# Mutating an antibody Fv against a PilZ domain-containing protein

The target was a PilZ domain-containing protein from Alphaproteobacteria.

Target sequence: MIKQARPGNYEMRHASRLPVSLVVTAEHRRLGEIKLNIRNISAQGFMVQGGLDLQRGERLEVHLPIVGRMDALLVWSHDGRTGFQLERVMRDEDLRRLVRQFQDEPCIRDH

Starting Fv, numbered sequentially along each chain: VH: EVKLQESGPGLVAPSQSLSITCTVSGFSLTGYFVNWVRQPPGKGLEWLGMIWPAGFTDYNSALKSRLSISKDNSKSQVFLKMNSLQTDDTARYYCARSRFRKYSLGMDYWGQGTSVTVSS VL: DIELTQSPASLAVSLGQRATISCRASKSNKKFSSKDLFWYQQKPGQPPKLLIYLLSKRASGVPDRFWGSGSGTDFTLNIHPVEEEDAATYYCQHFLNGKYTFGAGTKLEIK

Co-folded model of the target and the binder:
């Protein structure tokens, strides 16, 4: 009946979500410091693995590598995953650097 | 200069649909929420819903089954559609922007509103 | 969803005196935040104007004779000293779980 509202169809179709394995620190005014296990990211947002004790529209200050401090709002929480929208669109070069540095498991031959 | 301007049909018959366009200038729809708020004559404000910078939507729970909000970022336009109008949907309809950085989602700029009358 | 009850529905205050407007939220739970409380001023024939955000912070250009306060589910807007141009209707508003709610409004008249 309700509602597991999908992420907005229009915007999600235009944003590539890129796989990453990235644990960051975030601050929430009620929960204090929390860790986010980011599993995909785009210029406009990211998804974390794990449920959070937060609701739609709640704000986090997230500390992203390369980019620095960024505010994010919780969009959805579903099946042990949580999606966020960033306060601003990340620059393409910063996104590319993040993805390159924090993609899934490194290649065994990588030195 | 930031500006929002609503454009709607003025008069609508009961059971029909309402379509209103909010045209914005001075800011990008990719950086701001746009809210729809209505005010019946002589009464208070009622929030209808919003569209997020990324295109997600939220609606007033009591009206959700009748509402649809969408946008075209390239045209700087936000659209409200409301179905199955009744006379108590007569109101002035506003669009208003918000964002989480400045004013923490407070609605800092509003259009002048457009009057919609639902009458047979 | 949250309901907001404003009181009084109207009040009349002499120039230079203090006006106090109350707003009460119907719920308090661990995710409800008193900080997500806003106040708006609306003069006849005009759209609303943002006065207060984050419970107590004044929006740009709002004089310091306006101030908000509150805790839990009980909030106030104070105006002191009241001036001629303050005749308007005042609305509280709260944001929770991706949704805004307005109070019913309080009309302020100058005696």
């Amino acid at each position: 009946m309700i509602k597991q509202a999908r992420p907005g169809n229009y915007e999600m179709r235009h944003a590539s979500r890129l796989p990453v394995s990235l644990v960051v620190t975030a601050e929430h005014r009620r929960l204090g410091e929390i860790k986010l296990n980011i599993r995909n990211i785009s210029a406009q947002g990211f998804m974390v693995q794990g449920g959070l004790d937060l609701q739609r529209g709640e704000r986090l200050e997230v500390h992203l590598p390369i980019v620095g401090r960024m505010d994010a709002l919780l969009v959805w929480s579903h099946d042990g995953r949580t999606g966020f929208q960033l306060e601003r669109v990340m620059r393409d070069e910063d996104l590319r650097r993040l993805v390159r540095q924090f993609q899934d498991e490194p290649c065994i031959r990588d030195h | 200069e930031v500006k929002l301007q609503e454009s709607g049909p003025g008069l609508v018959a009961p059971s029909q649909s309402l379509s209103i366009t909010c045209t914005v200038s001075g800011f990008s729809l990719t950086g701001y929420f746009v809210n729809w708020v209505r005010q019946p004559p002589g009464k208070g404000l009622e929030w209808l819903g919003m569209i997020w910078p990324a295109g997600f939507t939220d609606y007033n729970s009591a009206l959700k089954s009748r509402l649809s909000i969408s946008k075209d970022n390239s045209k700087s336009q936000v659209f409200l559609k409301m179905n199955s109008l009744q006379t108590d949907d007569t109101a002035r309809y506003y669009c208003a922007r918000s964002r989480f950085r400045k004013y923490s989602l407070g609605m800092d700029y509003w259009g002048q509103g457009t009057s919609v009358t639902v009458s047979s | 969803d949250i309901e907001l009850t404003q009181s009084p529905a109207s009040l009349a205050v002499s120039l230079g005196q203090r006006a106090t407007i109350s707003c009460r939220a119907s719920k308090s739970n661990k995710k409800f935040s008193s900080k997500d409380l806003f106040w708006y001023q609306q003069k006849p024939g005009q759209p609303p104007k943002l006065l207060i955000y984050l419970l107590s912070k004044r929006a740009s250009g709002v004089p310091d004779r306006f101030w908000g306060s509150g805790s839990g589910t009980d909030f106030t807007l104070n105006i002191h000293p009241v001036e001629e141009e303050d005749a308007a209707t005042y609305y509280c508003q709260h944001f929770l779980n991706g949704k805004y709610t307005f109070g019913a409004g309080t009309k302020l008249e100058i005696k």

All structures and binding effects described here were predicted by computation, not measured.

## 1. Heavy-chain P53→L

Heavy-chain P53→L was expected to weaken the complex greatly relative to the starting design. The proline, in CDR-H2, had rested against target Q85, whereas the mutant could not be placed reliably on the target. Proline restricts the backbone, so a larger, more flexible leucine may have disturbed the loop's shape. The starting design remained the current lead.

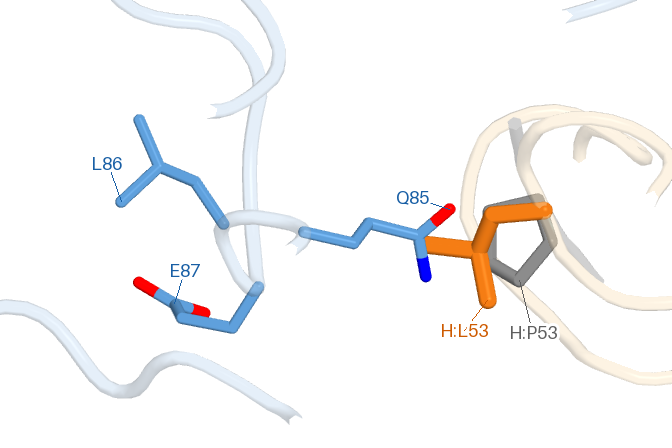
Heavy-chain P53→L, with the old side chain in gray, the new one in orange, and target Q85, L86 and E87 in blue. Throughout, dashed lines are the polar contacts of just the one model drawn; the text counts only contacts that most of the models share.

## 2. Light-chain L96→T

Carrying light-chain L96→T, the Fv was predicted to bind more weakly than the current lead. In CDR-L3, leucine had only grazed target Q55, while threonine formed a hydrogen bond to it. The contacts therefore did not explain the loss, and the mutation was dropped.

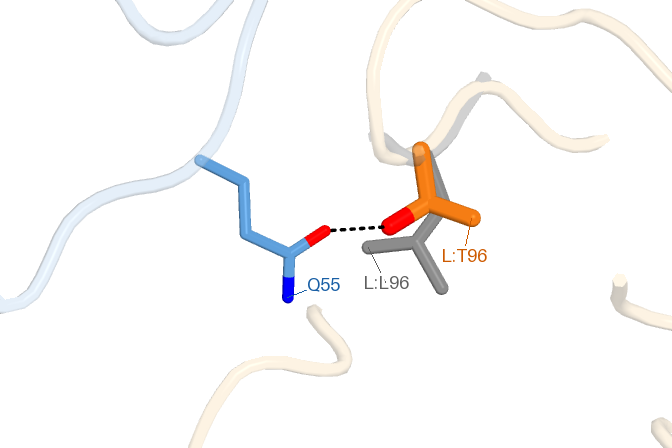
Light-chain L96→T beside target Q55.

## 3. Heavy-chain F33→P

Against the current lead, the heavy-chain F33→P mutant lost heavily on predicted affinity. The CDR-H1 phenylalanine had lain against target L73, and no dependable binding arrangement emerged for the mutant. Proline removed both an aromatic surface and a backbone hydrogen-bond donor, either of which could have mattered. F33 was kept.

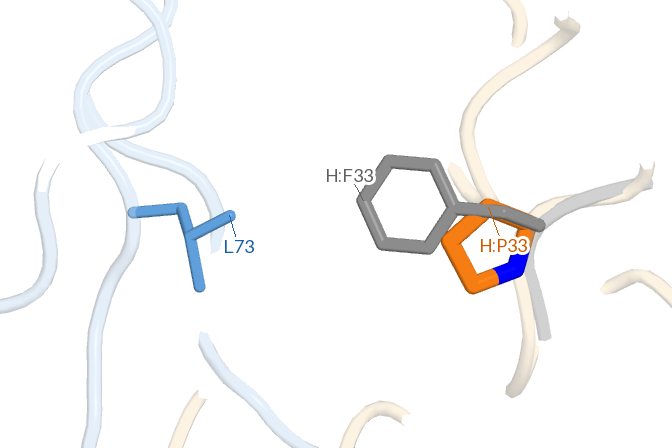
Heavy-chain F33→P, overlaid on the earlier design's pose, with target L73.

## 4. Heavy-chain F100→W

The heavy-chain F100→W mutant behaved in the model as roughly equivalent to the current lead. Phenylalanine in CDR-H3 had contacted target D71 and L73. Tryptophan kept L73 and exchanged D71 for target R59, L86 and E87, while light-chain K31 lost its contact with target L54. The larger ring apparently redistributed contacts without net benefit and was not adopted.

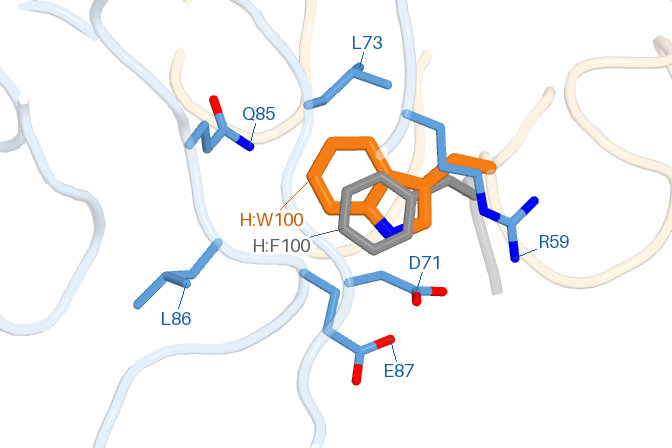
Heavy-chain F100→W among target R59, D71, L73, L86 and E87.

## 5. Heavy-chain W52→I

Heavy-chain W52→I was expected to destabilize the complex severely. The CDR-H2 tryptophan had spanned target R56, L73, V75 and Q85, and with isoleucine the placement of the Fv became uncertain. A small branched side chain probably could not cover the surface served by the broad indole ring. W52 stayed.

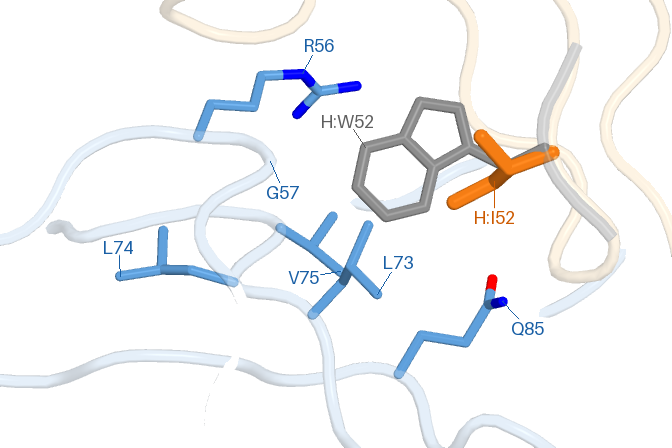
Heavy-chain W52→I, superimposed on the earlier design's pose, with target R56, L73, V75 and Q85.

## 6. Heavy-chain F100→T

With heavy-chain F100→T, the Fv was predicted to be a far weaker binder than the current lead. Phenylalanine had packed against target D71 and L73, but the mutant yielded no trustworthy complex and was discarded. Threonine's hydroxyl may have been poorly accommodated beside the hydrophobic target L73.

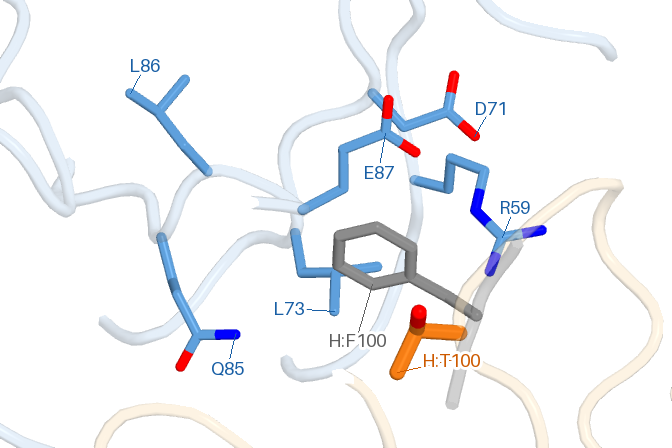
Heavy-chain F100→T near target R59, D71, L73 and E87.

## 7. Light-chain K31→Y

The light-chain K31→Y mutant beat the current lead on predicted affinity. Lysine in CDR-L1 had lain along target D53, L54 and Q55, forming a salt bridge with D53. Tyrosine preserved that packing and replaced the salt bridge with a hydrogen bond, while light-chain K30, already paired with target D53, now also packed against it.

A rigid ring with a polar tip may have fitted this stretch better, with the neighboring lysine still supplying the positive charge. This mutant became the current lead.

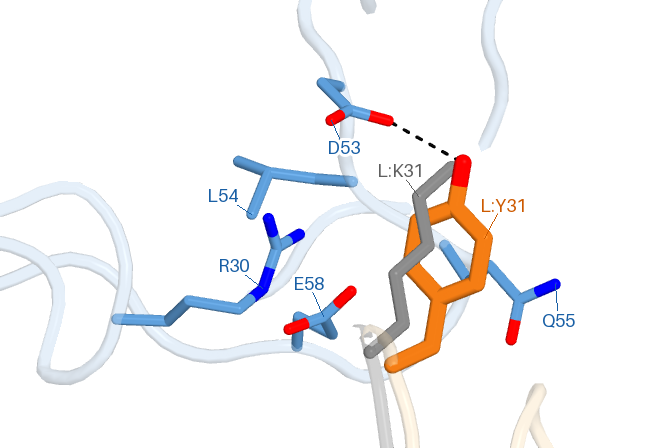
Light-chain K31→Y alongside target D53, L54 and Q55.

## 8. Heavy-chain S104→N

The heavy-chain S104→N mutant was modelled as binding about as well as the current lead. Neither serine nor asparagine at this CDR-H3 position made persistent contact with the target, which plausibly explained the indifference. Serine was retained.

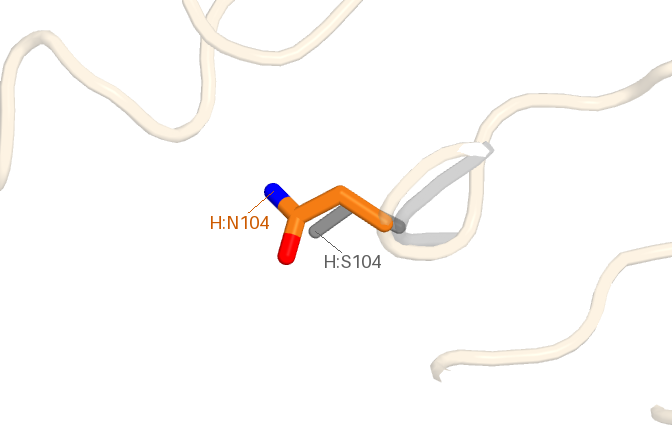
Heavy-chain S104→N, with no target residue near enough to be drawn.

## 9. Heavy-chain R101→K

Heavy-chain R101→K was expected to leave the strength of the complex essentially unchanged. The CDR-H3 arginine had formed salt bridges with target D71 and E87. Lysine kept the bridge to D71 and still touched E87, suggesting that either cation could serve this acidic patch. The mutation was not carried forward.

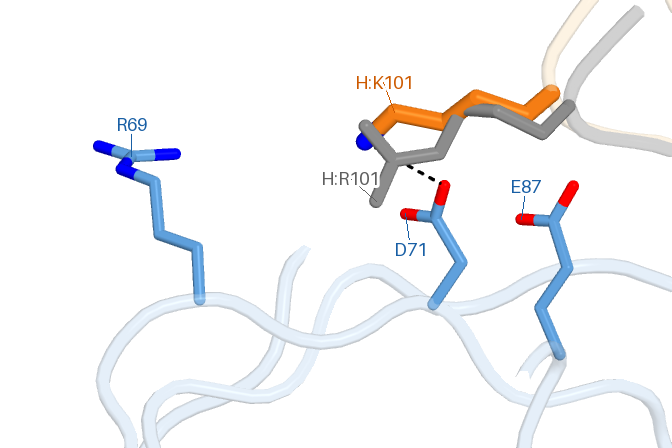
Heavy-chain R101→K with target R69, D71 and E87.

## 10. Heavy-chain F100→V

Carrying heavy-chain F100→V, the Fv was predicted to bind more strongly than the current lead. In that lead, phenylalanine had contacted target R59 and L73, and valine reached these as well as D71. Target R59 also gained packing from heavy-chain L105 and a salt bridge from light-chain D36.

The smaller side chain may have let the surrounding loops settle against the target. Valine resembles threonine in shape, so their opposite outcomes pointed to a need for nonpolar character. The mutant, which also carried light-chain K31→Y, became the current lead.

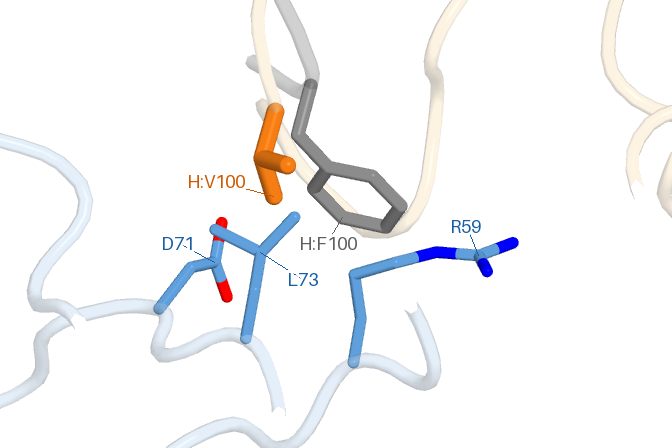
Heavy-chain F100→V beside target R59, D71 and L73.

## 11. Light-chain S33→K

Against the current lead, the light-chain S33→K mutant fell far behind on computed affinity. The CDR-L1 serine had only brushed target R29. Lysine formed a salt bridge with target E58, and heavy-chain V100 gained contact with target E87.

However, target R29 lost its salt bridge to light-chain D36 and now lay against the similarly charged light-chain K35. That less favorable environment probably outweighed the new ion pair, and the mutation was rejected.

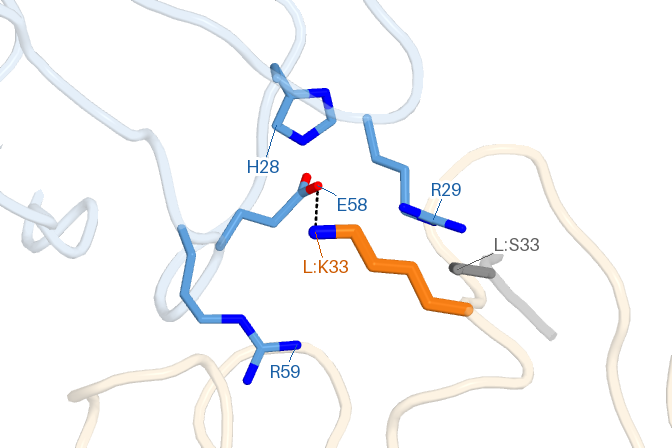
Light-chain S33→K among target H28, R29, E58 and R59.

## 12. Heavy-chain A54→L

The heavy-chain A54→L mutant behaved much like the current lead in predicted binding. This CDR-H2 residue kept its packing and backbone hydrogen bond with target Q85, and leucine additionally reached target Q44. Light-chain K30 and Y31 also came against target R30. The added contacts brought no evident benefit, so alanine remained.

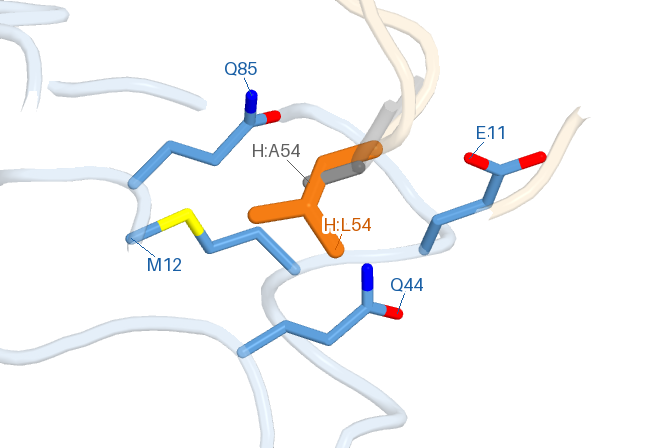
Heavy-chain A54→L near target E11, M12, Q44 and Q85.

## 13. Heavy-chain D58→I

Heavy-chain D58→I was expected to weaken the complex sharply. The CDR-H2 aspartate had packed against target R56 and formed a salt bridge with it, whereas isoleucine kept only the packing. Target R56 also lost its contact with heavy-chain W52 and its hydrogen bond to the heavy-chain T57 backbone, and light-chain Y31 no longer packed against target D53. The carboxylate seemed to hold the arginine in place for its other partners. D58 was kept.

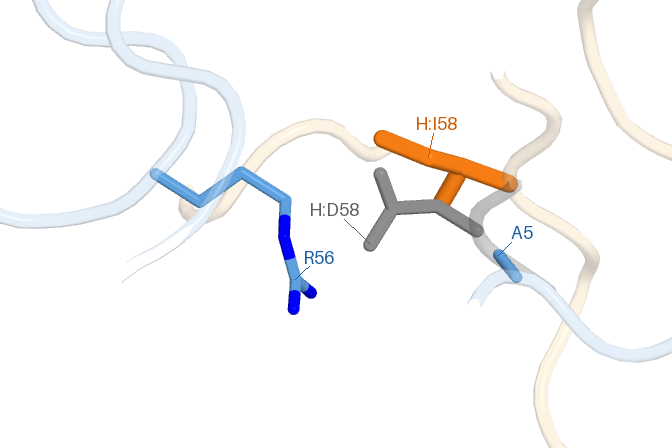
Heavy-chain D58→I with target A5 and R56.

## 14. Heavy-chain D58→V

With heavy-chain D58→V, the Fv was predicted to bind far more weakly than the current lead. Valine could not reproduce the aspartate's salt bridge to target R56, and no reliable bound arrangement was found. As with isoleucine, loss of the negative charge was the likely cause. The current lead stood.

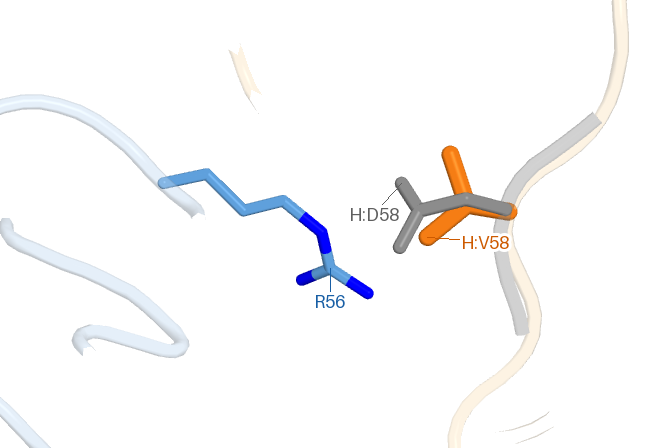
Heavy-chain D58→V, overlaid on the earlier design's pose, with target R56.

## 15. Heavy-chain V100→I

Against the current lead, the heavy-chain V100→I mutant won on predicted affinity. Valine had contacted target R59, D71 and L73. Isoleucine packed against target L73, Q85 and E87 and made a backbone hydrogen bond to target R59.

Elsewhere, heavy-chain T30 gained a backbone hydrogen bond to target Q44, heavy-chain F56 reached target W76, and heavy-chain L105 shifted from target R59 to L73. Packing was lost between heavy-chain A54 and target Q85, and between light-chain K30 and target D53. The extra carbon may have filled the site better without the bulk of a ring. The mutation was adopted.

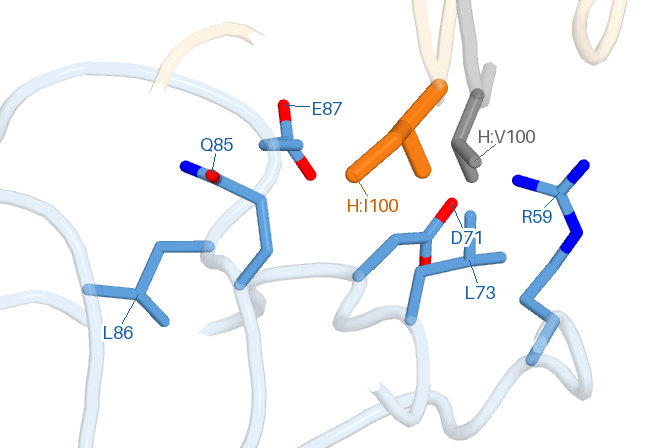
Heavy-chain V100→I among target R59, D71, L73, Q85 and E87.

## The final design and what the predictions favored

The best design combined light-chain K31→Y with heavy-chain F100→I, reached by way of valine. It was predicted to bind far better than the starting Fv, and its interface was modelled with confidence.

Final sequence: VH: EVKLQESGPGLVAPSQSLSITCTVSGFSLTGYFVNWVRQPPGKGLEWLGMIWPAGFTDYNSALKSRLSISKDNSKSQVFLKMNSLQTDDTARYYCARSRIRKYSLGMDYWGQGTSVTVSS VL: DIELTQSPASLAVSLGQRATISCRASKSNKYFSSKDLFWYQQKPGQPPKLLIYLLSKRASGVPDRFWGSGSGTDFTLNIHPVEEEDAATYYCQHFLNGKYTFGAGTKLEIK

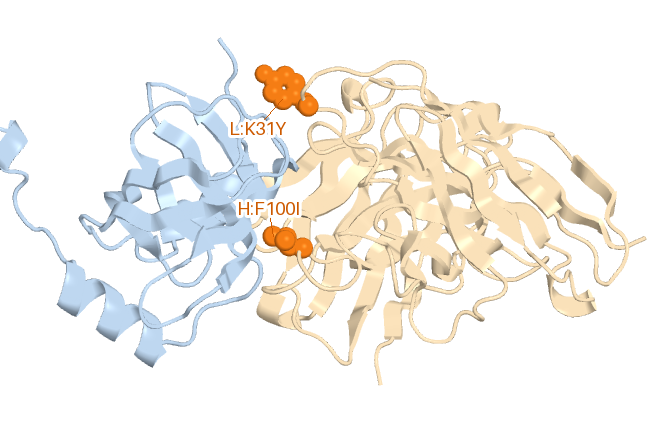
The whole final complex, with the target in pale blue, the binder in pale orange, and side chains that differ from the start as orange spheres.

The predictions favored nonpolar cover for target L73, supplied by aromatic heavy-chain F33 and W52 and a branched aliphatic residue at heavy-chain position 100, where isoleucine was the best of those tried. Around that patch they favored complementary charges: heavy-chain D58 opposite target R56, and arginine or lysine at heavy-chain position 101 near target D71 and E87. Along target D53 to Q55, tyrosine was preferred to lysine at light-chain position 31.

They argued against replacing heavy-chain F33 with proline, shrinking heavy-chain W52, exchanging heavy-chain P53 for leucine, making heavy-chain D58 hydrophobic, or putting polar threonine at heavy-chain position 100. Light-chain L96→T and S33→K were also disfavored although each added a polar interaction, so a new bond was best judged together with the contacts and charges around it.